The target is tRNA-specific adenosine deaminase from Methanomicrobia, shown here and numbered from 1 along the chain: MDRFMKSAIEEATKGLSEGGIPIGSVLVKESRIIGKGHNQRIQKSDPMAHAEIDCLRNAGRIGSYKDTVLYSTLMPCYLCAGAVVQFGIKKVVVGESRTFEGALQ

The binder is a nanobody, also numbered straight along its chain rather than by an antibody scheme, and this sequence served as the starting reference: QVQLVESGGGLVQAGGSLRLSCAASGSFSSIDAMGWYRQAPGKQRELVAAIYSFGYIYYADSVKGRFTISRDNAKNTVYLQMNSLKPGDTAVYYCNLAARSRGEDENYWGQGTQVTVSS

All structures and binding effects described here were computed, and none was measured.

The first variant carried Asp32 to Phe and Asp105 to Ser. In the reference, Asp32, in CDR1, packed against the target's Leu74. Asp105, in CDR3, lay against the target's Ile23 and hydrogen-bonded to Arg41 through its own backbone. Together the substitutions were predicted to strengthen binding, and the variant became the new reference. Phe32 now covered the target's Ile21, Pro22, Ile23 and Leu74, while Ser105 kept the backbone hydrogen bond but lost Ile23. A likely reason is that a large aromatic ring suits this greasy patch better than a charged side chain, though the pair was not tested apart.

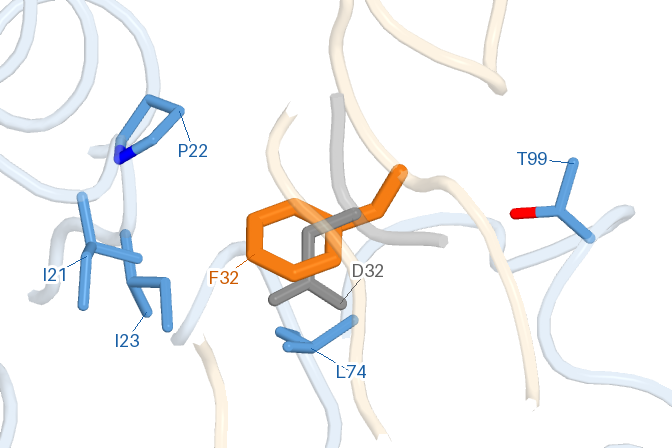
Close-up of Asp32 to Phe, with the old side chain in gray, the new one in orange and the target's Ile21, Pro22, Ile23 and Leu74 in blue. Throughout, dashed lines are the polar contacts of just the one model drawn; the discussion ignores those that don't recur across predictions.

The next variant combined Ser29 to Gly with Tyr52 to Asn. Ser29, in CDR1, had no steady contact with the target. Tyr52, in CDR2, packed on the target's Ala12 and Pro22, and its side chain hydrogen-bonded to Thr13, including that residue's backbone. Binding was predicted to weaken greatly, so the reference stayed as it was. The model could not place the variant reliably, which leaves its new contacts unreadable. Asn has no aromatic ring to cover Ala12 and Pro22, and that may be part of the cause.

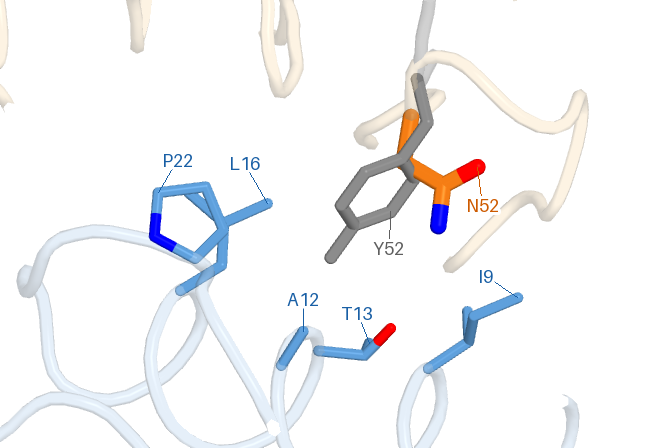
Close-up of Tyr52 to Asn beside the target's Ala12, Thr13 and Pro22.

Phe54 to Ile was then paired with Ser105 to Asp, which restored the original residue at 105. Phe54, in CDR2, had been resting on the target's Ile9 and Glu96, and Ser105 offered only its backbone hydrogen bond to Arg41. This variant was predicted to strengthen binding and replaced the reference. Ile54 reached the target's Met1, Ile9, Gly95 and Glu96. Asp105 kept the bond to Arg41 and also packed on Ile21 and Ile23. The compact, nonpolar Ile probably suits the surroundings of Met1 and Ile9, but the share owed to each substitution is unknown.

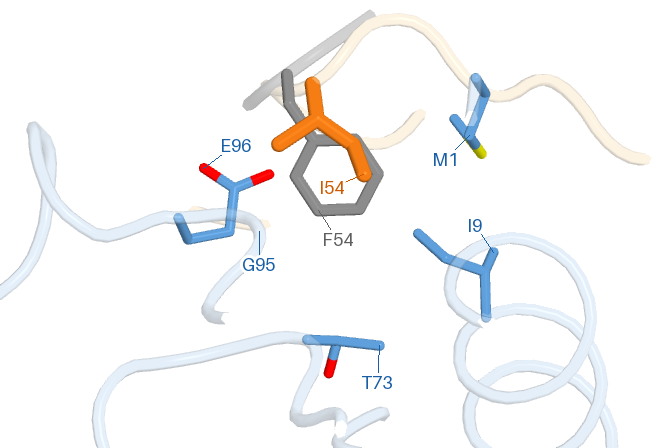
Close-up of Phe54 to Ile among the target's Met1, Ile9, Gly95 and Glu96.

Another variant brought together Phe32 to His and Asn107 to Ile. Phe32 was covering the target's Ile21, Pro22, Ile23 and Leu74. Asn107, late in CDR3, packed on Ile21 and used its side chain to hydrogen-bond to the backbone of Gly19 and Gly20. Predicted binding was essentially unchanged, and the reference was kept. His32 held on to Leu74 alone, Ile107 packed on Gly20 and Ile21 without the hydrogen bonds, and the binder's Arg100 lost its packing on Leu74. A gain from the greasier residue at 107 may have offset a loss from the more polar one at 32, but this pairing cannot show it.

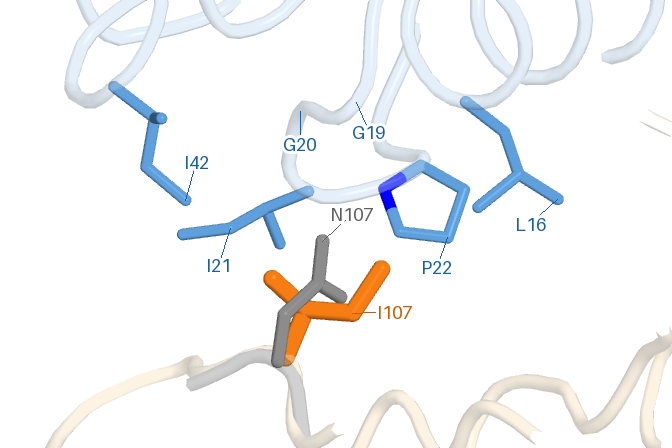
Close-up of Asn107 to Ile near the target's Gly19, Gly20 and Ile21.

Two CDR3 substitutions came next, Ala98 to Val and Arg100 to Asn. Ala98 sat against the target's Pro22. Arg100 packed on the target's Leu74 and Phe100, and its side chain hydrogen-bonded to the backbone of Met75. The pair was predicted to weaken binding severely, and the reference did not change. No dependable placement came out of the model, so the contacts cannot explain the loss. One possibility is that Asn, shorter than Arg and uncharged, could not replace its contacts; the slightly bulkier Val may equally have been at fault.

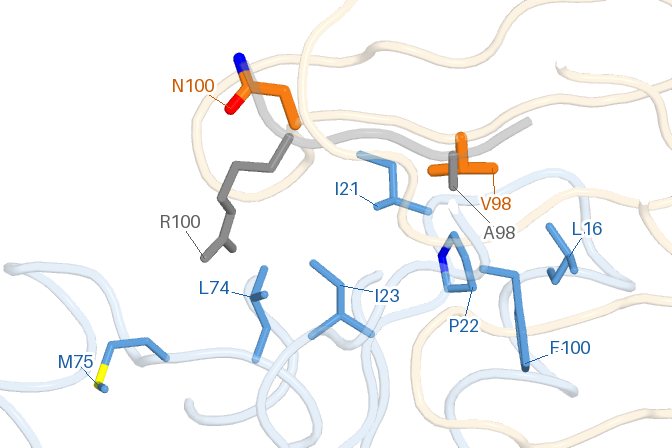
Close-up of Ala98 to Val and Arg100 to Asn, with the target's Pro22, Leu74, Met75 and Phe100.

Ser53 to Arg and Tyr56 to Ala, both in CDR2, made up the following variant. Ser53 hydrogen-bonded to the target's Glu96, and Tyr56 packed on Ile9. The prediction showed no real change in binding, and the reference was retained. Arg53 only grazed Glu96 despite its opposite charge, whereas Ala56 still packed on Ile9. That surviving contact may be why so large a cut in side-chain size at 56 was tolerated.

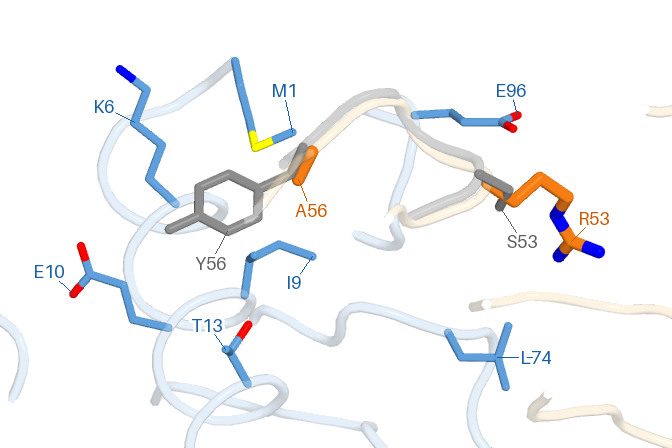
Close-up of Tyr56 to Ala and Ser53 to Arg near the target's Ile9 and Glu96.

Phe32 to His appeared again, this time with Ile54 to Tyr. In the reference, Phe32 covered the target's Ile21, Pro22, Ile23 and Leu74, while Ile54 packed on Met1, Ile9, Gly95 and Glu96. Binding was predicted to weaken, and the reference stood. His32 touched only Leu74, and Tyr54 only Ile9 and Glu96. Elsewhere, the binder's Tyr52 lost Ile9, and Arg100 lost both Leu74 and its hydrogen bond to the backbone of Met75. Both new residues are more polar than those they replaced, which probably suits these greasy surroundings less well.

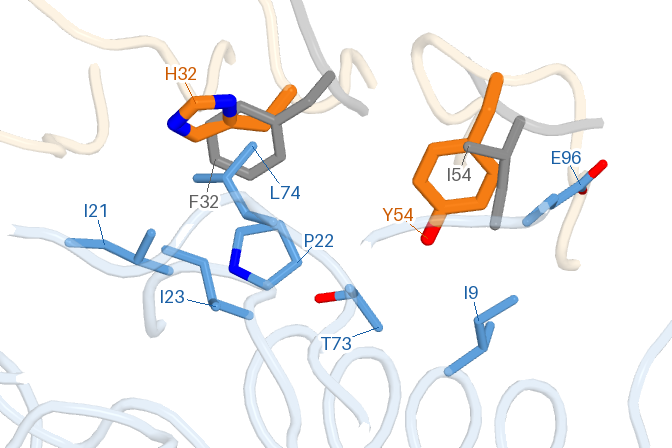
Close-up of Ile54 to Tyr and Phe32 to His, with the target's Ile9, Ile21, Pro22, Ile23, Leu74 and Glu96.

In a further variant, Phe32 to Met was joined by Tyr58 to Asn. Phe32 had the same broad nonpolar coverage as before, and Tyr58, in CDR2, packed on the target's Thr13. A large loss of binding was predicted, leaving the reference in place. The model gave no trustworthy pose for either new side chain. Met is nonpolar but has no ring, and Asn is smaller than Tyr, so lost aromatic surface is a reasonable suspect at both positions.

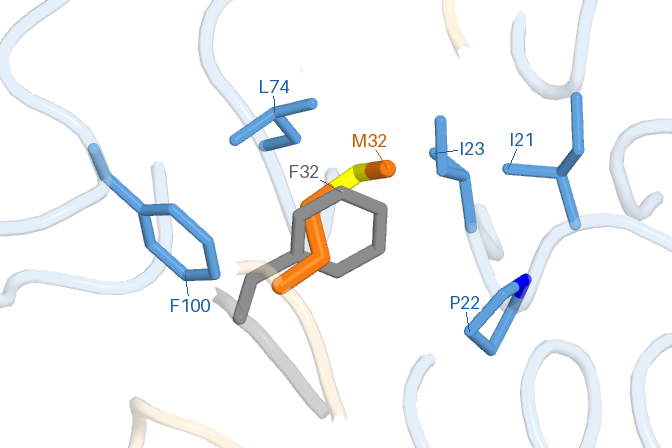
Close-up of Phe32 to Met beside the target's Ile21, Pro22, Ile23 and Leu74.

Ile54 to Tyr was also tried with Arg100 to Lys. Ile54 packed on the target's Met1, Ile9, Gly95 and Glu96; Arg100 packed on Leu74 and Phe100 and hydrogen-bonded to the backbone of Met75. This combination was predicted to weaken binding greatly, and the reference remained. Tyr54 kept only Ile9, and Lys100 had no steady contact. Nearby, the binder's Tyr52 lost Ile9 and Ala12, and Asp105 lost Ile23. The bulkier Tyr may have disturbed its neighbors, although the change at 100 could have contributed.

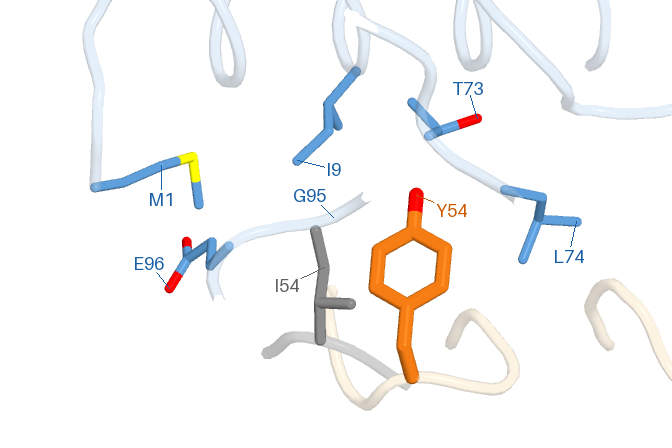
Close-up of Ile54 to Tyr near the target's Met1, Ile9, Gly95 and Glu96.

The next pair, again in CDR2, was Ile54 to Arg and Tyr56 to Gly. Ile54 had its contacts with the target's Met1, Ile9, Gly95 and Glu96, and Tyr56 packed on Ile9. The predicted effect was a severe weakening, so the reference carried on unchanged. Neither new residue could be placed with confidence. A charged Arg is probably a poor neighbor for Met1 and Ile9, even with the acidic Glu96 close by, but the variant does not separate it from the loss of Tyr56.

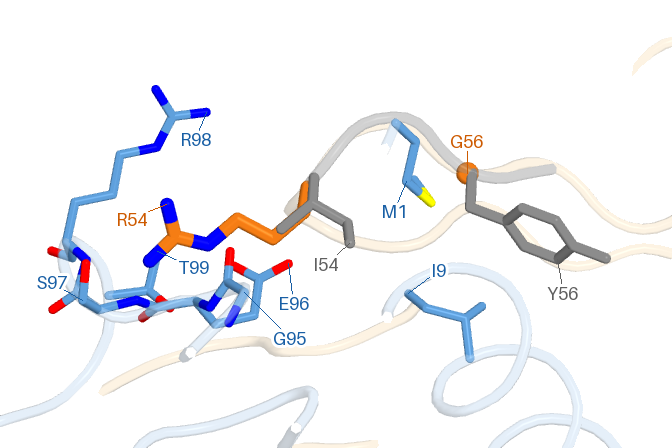
Close-up of Ile54 to Arg and Tyr56 to Gly, with the variant laid onto the earlier design's pose near the target's Met1, Ile9, Gly95 and Glu96.

Tyr52 to His and Arg100 to Asp followed. By now Tyr52 packed on the target's Ile9, Ala12 and Pro22 as well as hydrogen-bonding to Thr13, and Arg100 held Leu74, Phe100 and the backbone of Met75. Computed binding fell sharply, and the reference was not replaced. With no reliable pose, the cause stays open. His has a smaller, more polar ring than Tyr, and Asp reverses the charge of Arg; either change could plausibly have hurt.

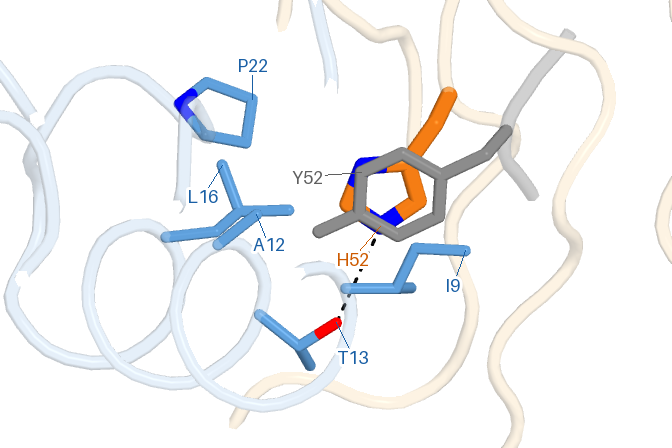
Close-up of Tyr52 to His beside the target's Ile9, Ala12, Thr13 and Pro22.

Tyr56 to Gly and Asn107 to Ile were then combined. Tyr56 packed on the target's Ile9, while Asn107 packed on Ile21 and hydrogen-bonded to the backbone of Gly19 and Gly20. The variant was predicted to strengthen binding and became the reference. Gly56 merely brushed Met1, and Ile107 packed on Gly20 and Ile21. The binder's Ala33 gained Pro22, and Ile54 gained Met5 and Thr73 while giving up Met1. Nonpolar Ile107 is a natural match for Ile21, though the resettling of Ile54 may have mattered too.

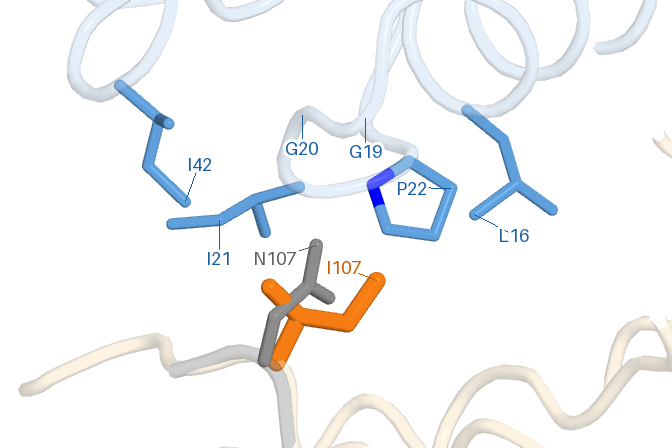
Close-up of Asn107 to Ile near the target's Gly19, Gly20 and Ile21.

Asn96 to Thr and Ser101 to Ala changed two other CDR3 positions. Asn96 made only marginal contact with the target's Leu16, and Ser101 had no steady contact at all. Predicted binding held level, and the reference was kept. Thr96 stayed at the margin of Leu16, Ala101 remained free of the target, and the binder's Tyr37 gained a hydrogen bond to the backbone of Gly19. Probably neither position had much to lose.

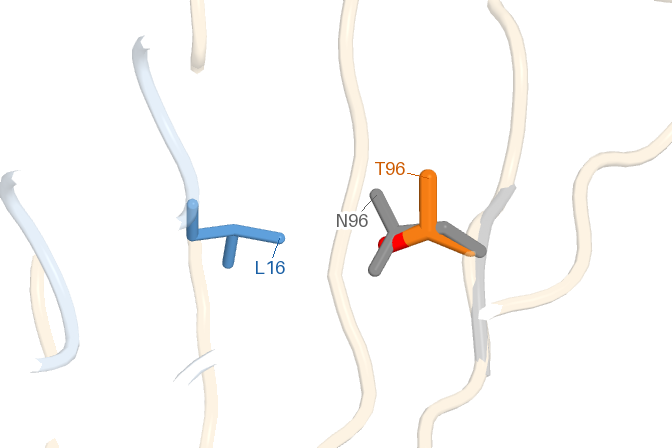
Close-up of Asn96 to Thr beside the target's Leu16.

Asn96 to Thr returned in the company of Arg100 to Lys. Asn96 was still only marginal to Leu16, and Arg100 packed on the target's Leu74 and hydrogen-bonded to the backbone of Met75. No meaningful change in binding was predicted, and the reference stayed. Thr96 behaved much like Asn96, but Lys100 had no steady contact. Lys preserves the positive charge, yet the contacts themselves do not explain why their loss cost so little.

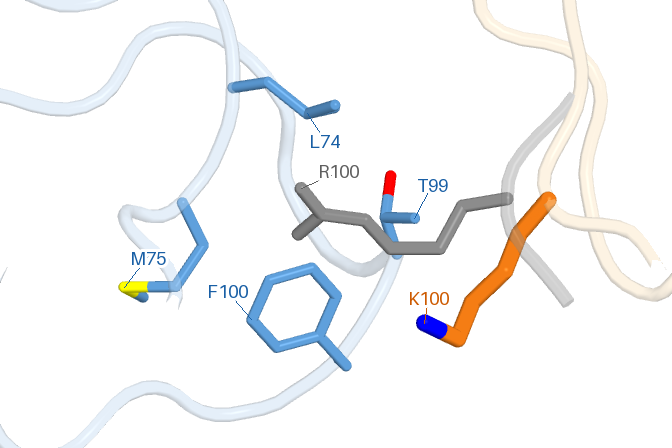
Close-up of Arg100 to Lys near the target's Leu74 and Met75.

Ala33 to Leu, in CDR1, was paired with Tyr58 to Glu, in CDR2. Ala33 packed on the target's Pro22 and Tyr58 on Thr13. The variant was predicted to weaken binding, so the reference was left alone. Leu33 packed on Leu16 as well as Pro22, and Glu58 on Ile9 as well as Thr13, while the binder's Leu47 lost Ser17. These broader contacts do not account for the result; a charged Glu beside nonpolar Ile9 is one possible reason.

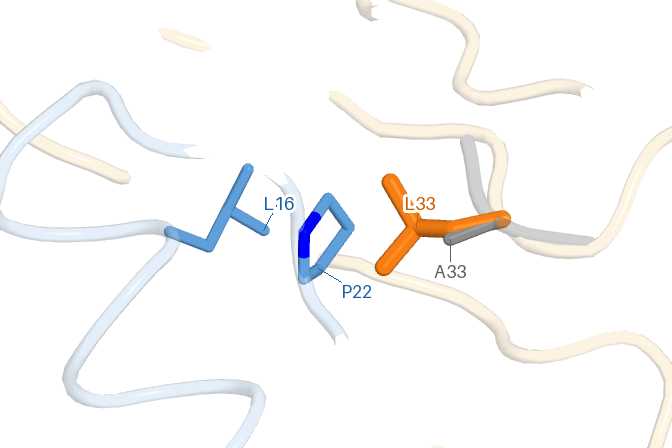
Close-up of Ala33 to Leu beside the target's Leu16 and Pro22.

Arg100 to Lys was also combined with Ser101 to Ala. Arg100 had its packing on the target's Leu74 and its hydrogen bond to the backbone of Met75; Ser101 had no steady contact. Binding was predicted to stay about the same, and the reference was unchanged. Neither new side chain settled on the target, but the binder's Glu106 gained a salt bridge with Arg41. That attraction between opposite charges may have made up for what was lost at 100.

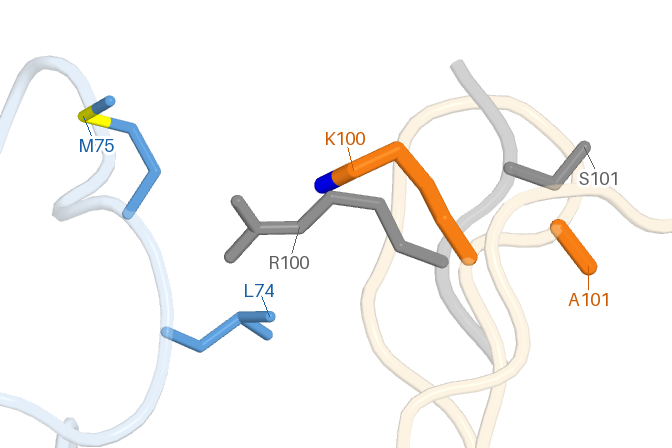
Close-up of Arg100 to Lys and Ser101 to Ala near the target's Leu74 and Met75.

Another variant joined Tyr52 to Arg with Asn96 to Tyr. Tyr52 packed on the target's Ile9, Ala12 and Pro22 and hydrogen-bonded to Thr13, while Asn96 only skirted Leu16. The pair was predicted to weaken binding greatly, and the reference held. Arg52 kept a hydrogen bond to Thr13 and packed on Leu16, as did Tyr96, and the binder's Tyr37 gained Gly19. Against that, Ala33 lost Pro22, Ile54 lost Met5 and Arg100 lost Leu74. Charged Arg was probably a poor substitute for an aromatic ring against Ile9, Ala12 and Pro22.

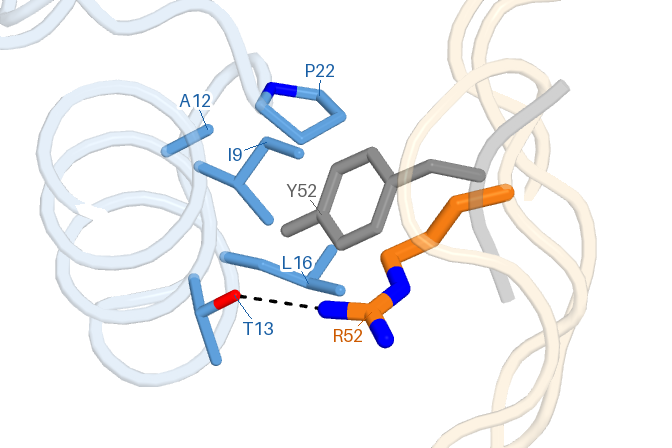
Close-up of Tyr52 to Arg near the target's Ile9, Ala12, Thr13, Leu16 and Pro22.

Phe32 to His and Tyr52 to Phe were tested together. Phe32 covered the target's Ile21, Pro22, Ile23 and Leu74; Tyr52 combined its packing on Ile9, Ala12 and Pro22 with hydrogen bonds to Thr13. Weaker binding was predicted, and the reference survived. His32 kept only Leu74. Phe52 preserved all of Tyr52's packing but, having no hydroxyl, none of its hydrogen bonds. The binder's Ala33 also lost Pro22, and Arg100 lost Leu74. Less nonpolar cover at 32 and the missing hydrogen bonds at 52 are both plausible causes.

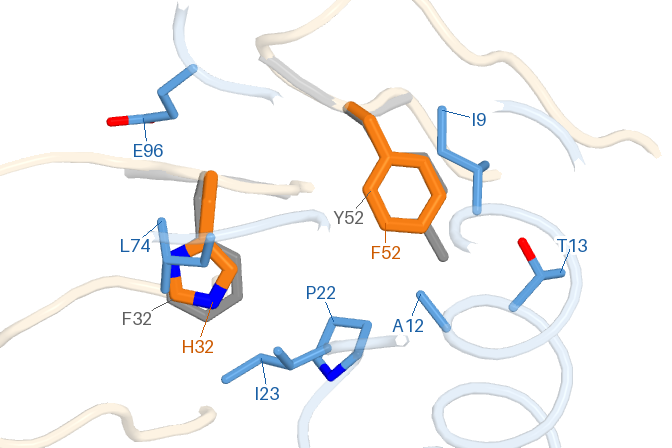
Close-up of Tyr52 to Phe and Phe32 to His, with the target's Ile9, Ala12, Thr13, Pro22, Ile23 and Leu74.

That left the variant with Tyr56 to Gly and Asn107 to Ile as the best design overall. It differs from the starting nanobody by Asp32 to Phe, Phe54 to Ile, Tyr56 to Gly and Asn107 to Ile, and its predicted binding is far stronger, with moderate confidence in the modelled interface: QVQLVESGGGLVQAGGSLRLSCAASGSFSSIFAMGWYRQAPGKQRELVAAIYSIGGIYYADSVKGRFTISRDNAKNTVYLQMNSLKPGDTAVYYCNLAARSRGEDEIYWGQGTQVTVSS

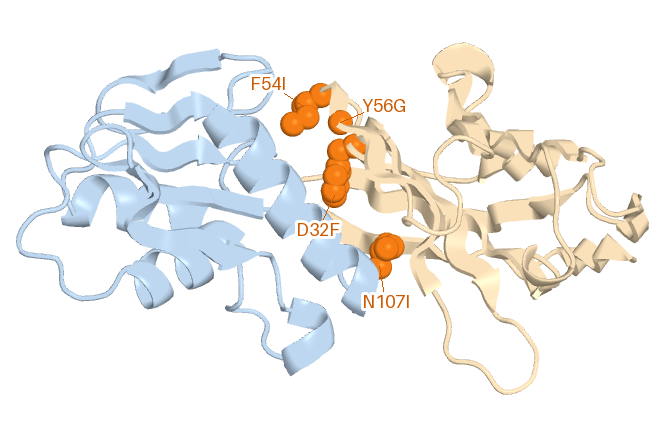
The whole final complex, with the target in pale blue, the binder in pale orange and the side chains that differ from the start as orange spheres.

What this target wants, according to the predictions, is a mostly nonpolar surface with a few well-placed hydrogen bonds. Position 52 makes the most consistent case: Tyr packs on Ile9, Ala12 and Pro22 while bonding to Thr13, and every variant that replaced it, with Asn, His, Arg or Phe, was predicted to bind worse. Each carried a second substitution, so the evidence is strong in pattern rather than proof.

Position 32 favors Phe, which covers Ile21, Pro22, Ile23 and Leu74. His was at best neutral, and that was alongside Ile107; Met appeared only in a much weaker pair. Position 54 favors a compact, nonpolar Ile near Ile9, with Tyr and Arg best avoided. At 107, Ile against Gly20 and Ile21 looks favorable, even without the hydrogen bonds of Asn. Position 56 can apparently be small, since Ala and Gly each appeared in variants that held or gained predicted binding.

Other positions call for more caution. Asp105 pairs contact with Ile23 and a backbone hydrogen bond to Arg41, a bond that Ser also kept. Lys at 100 was tolerated in the later reference, so Arg100's contacts may be dispensable there, while Asn and Asp appeared only in much weaker pairs. Tyr58 and the small Ala33 and Ala98 are sensible to keep, though their replacements were never tested alone. Thr at 96 and Ala at 101 seem harmless. Tyr37 and Leu47, which rest on Leu16, were never changed, so their importance is untested. The safest course the predictions suggest is to keep the greasy center covered, preserve Tyr52, and avoid placing charge at 52 or 54.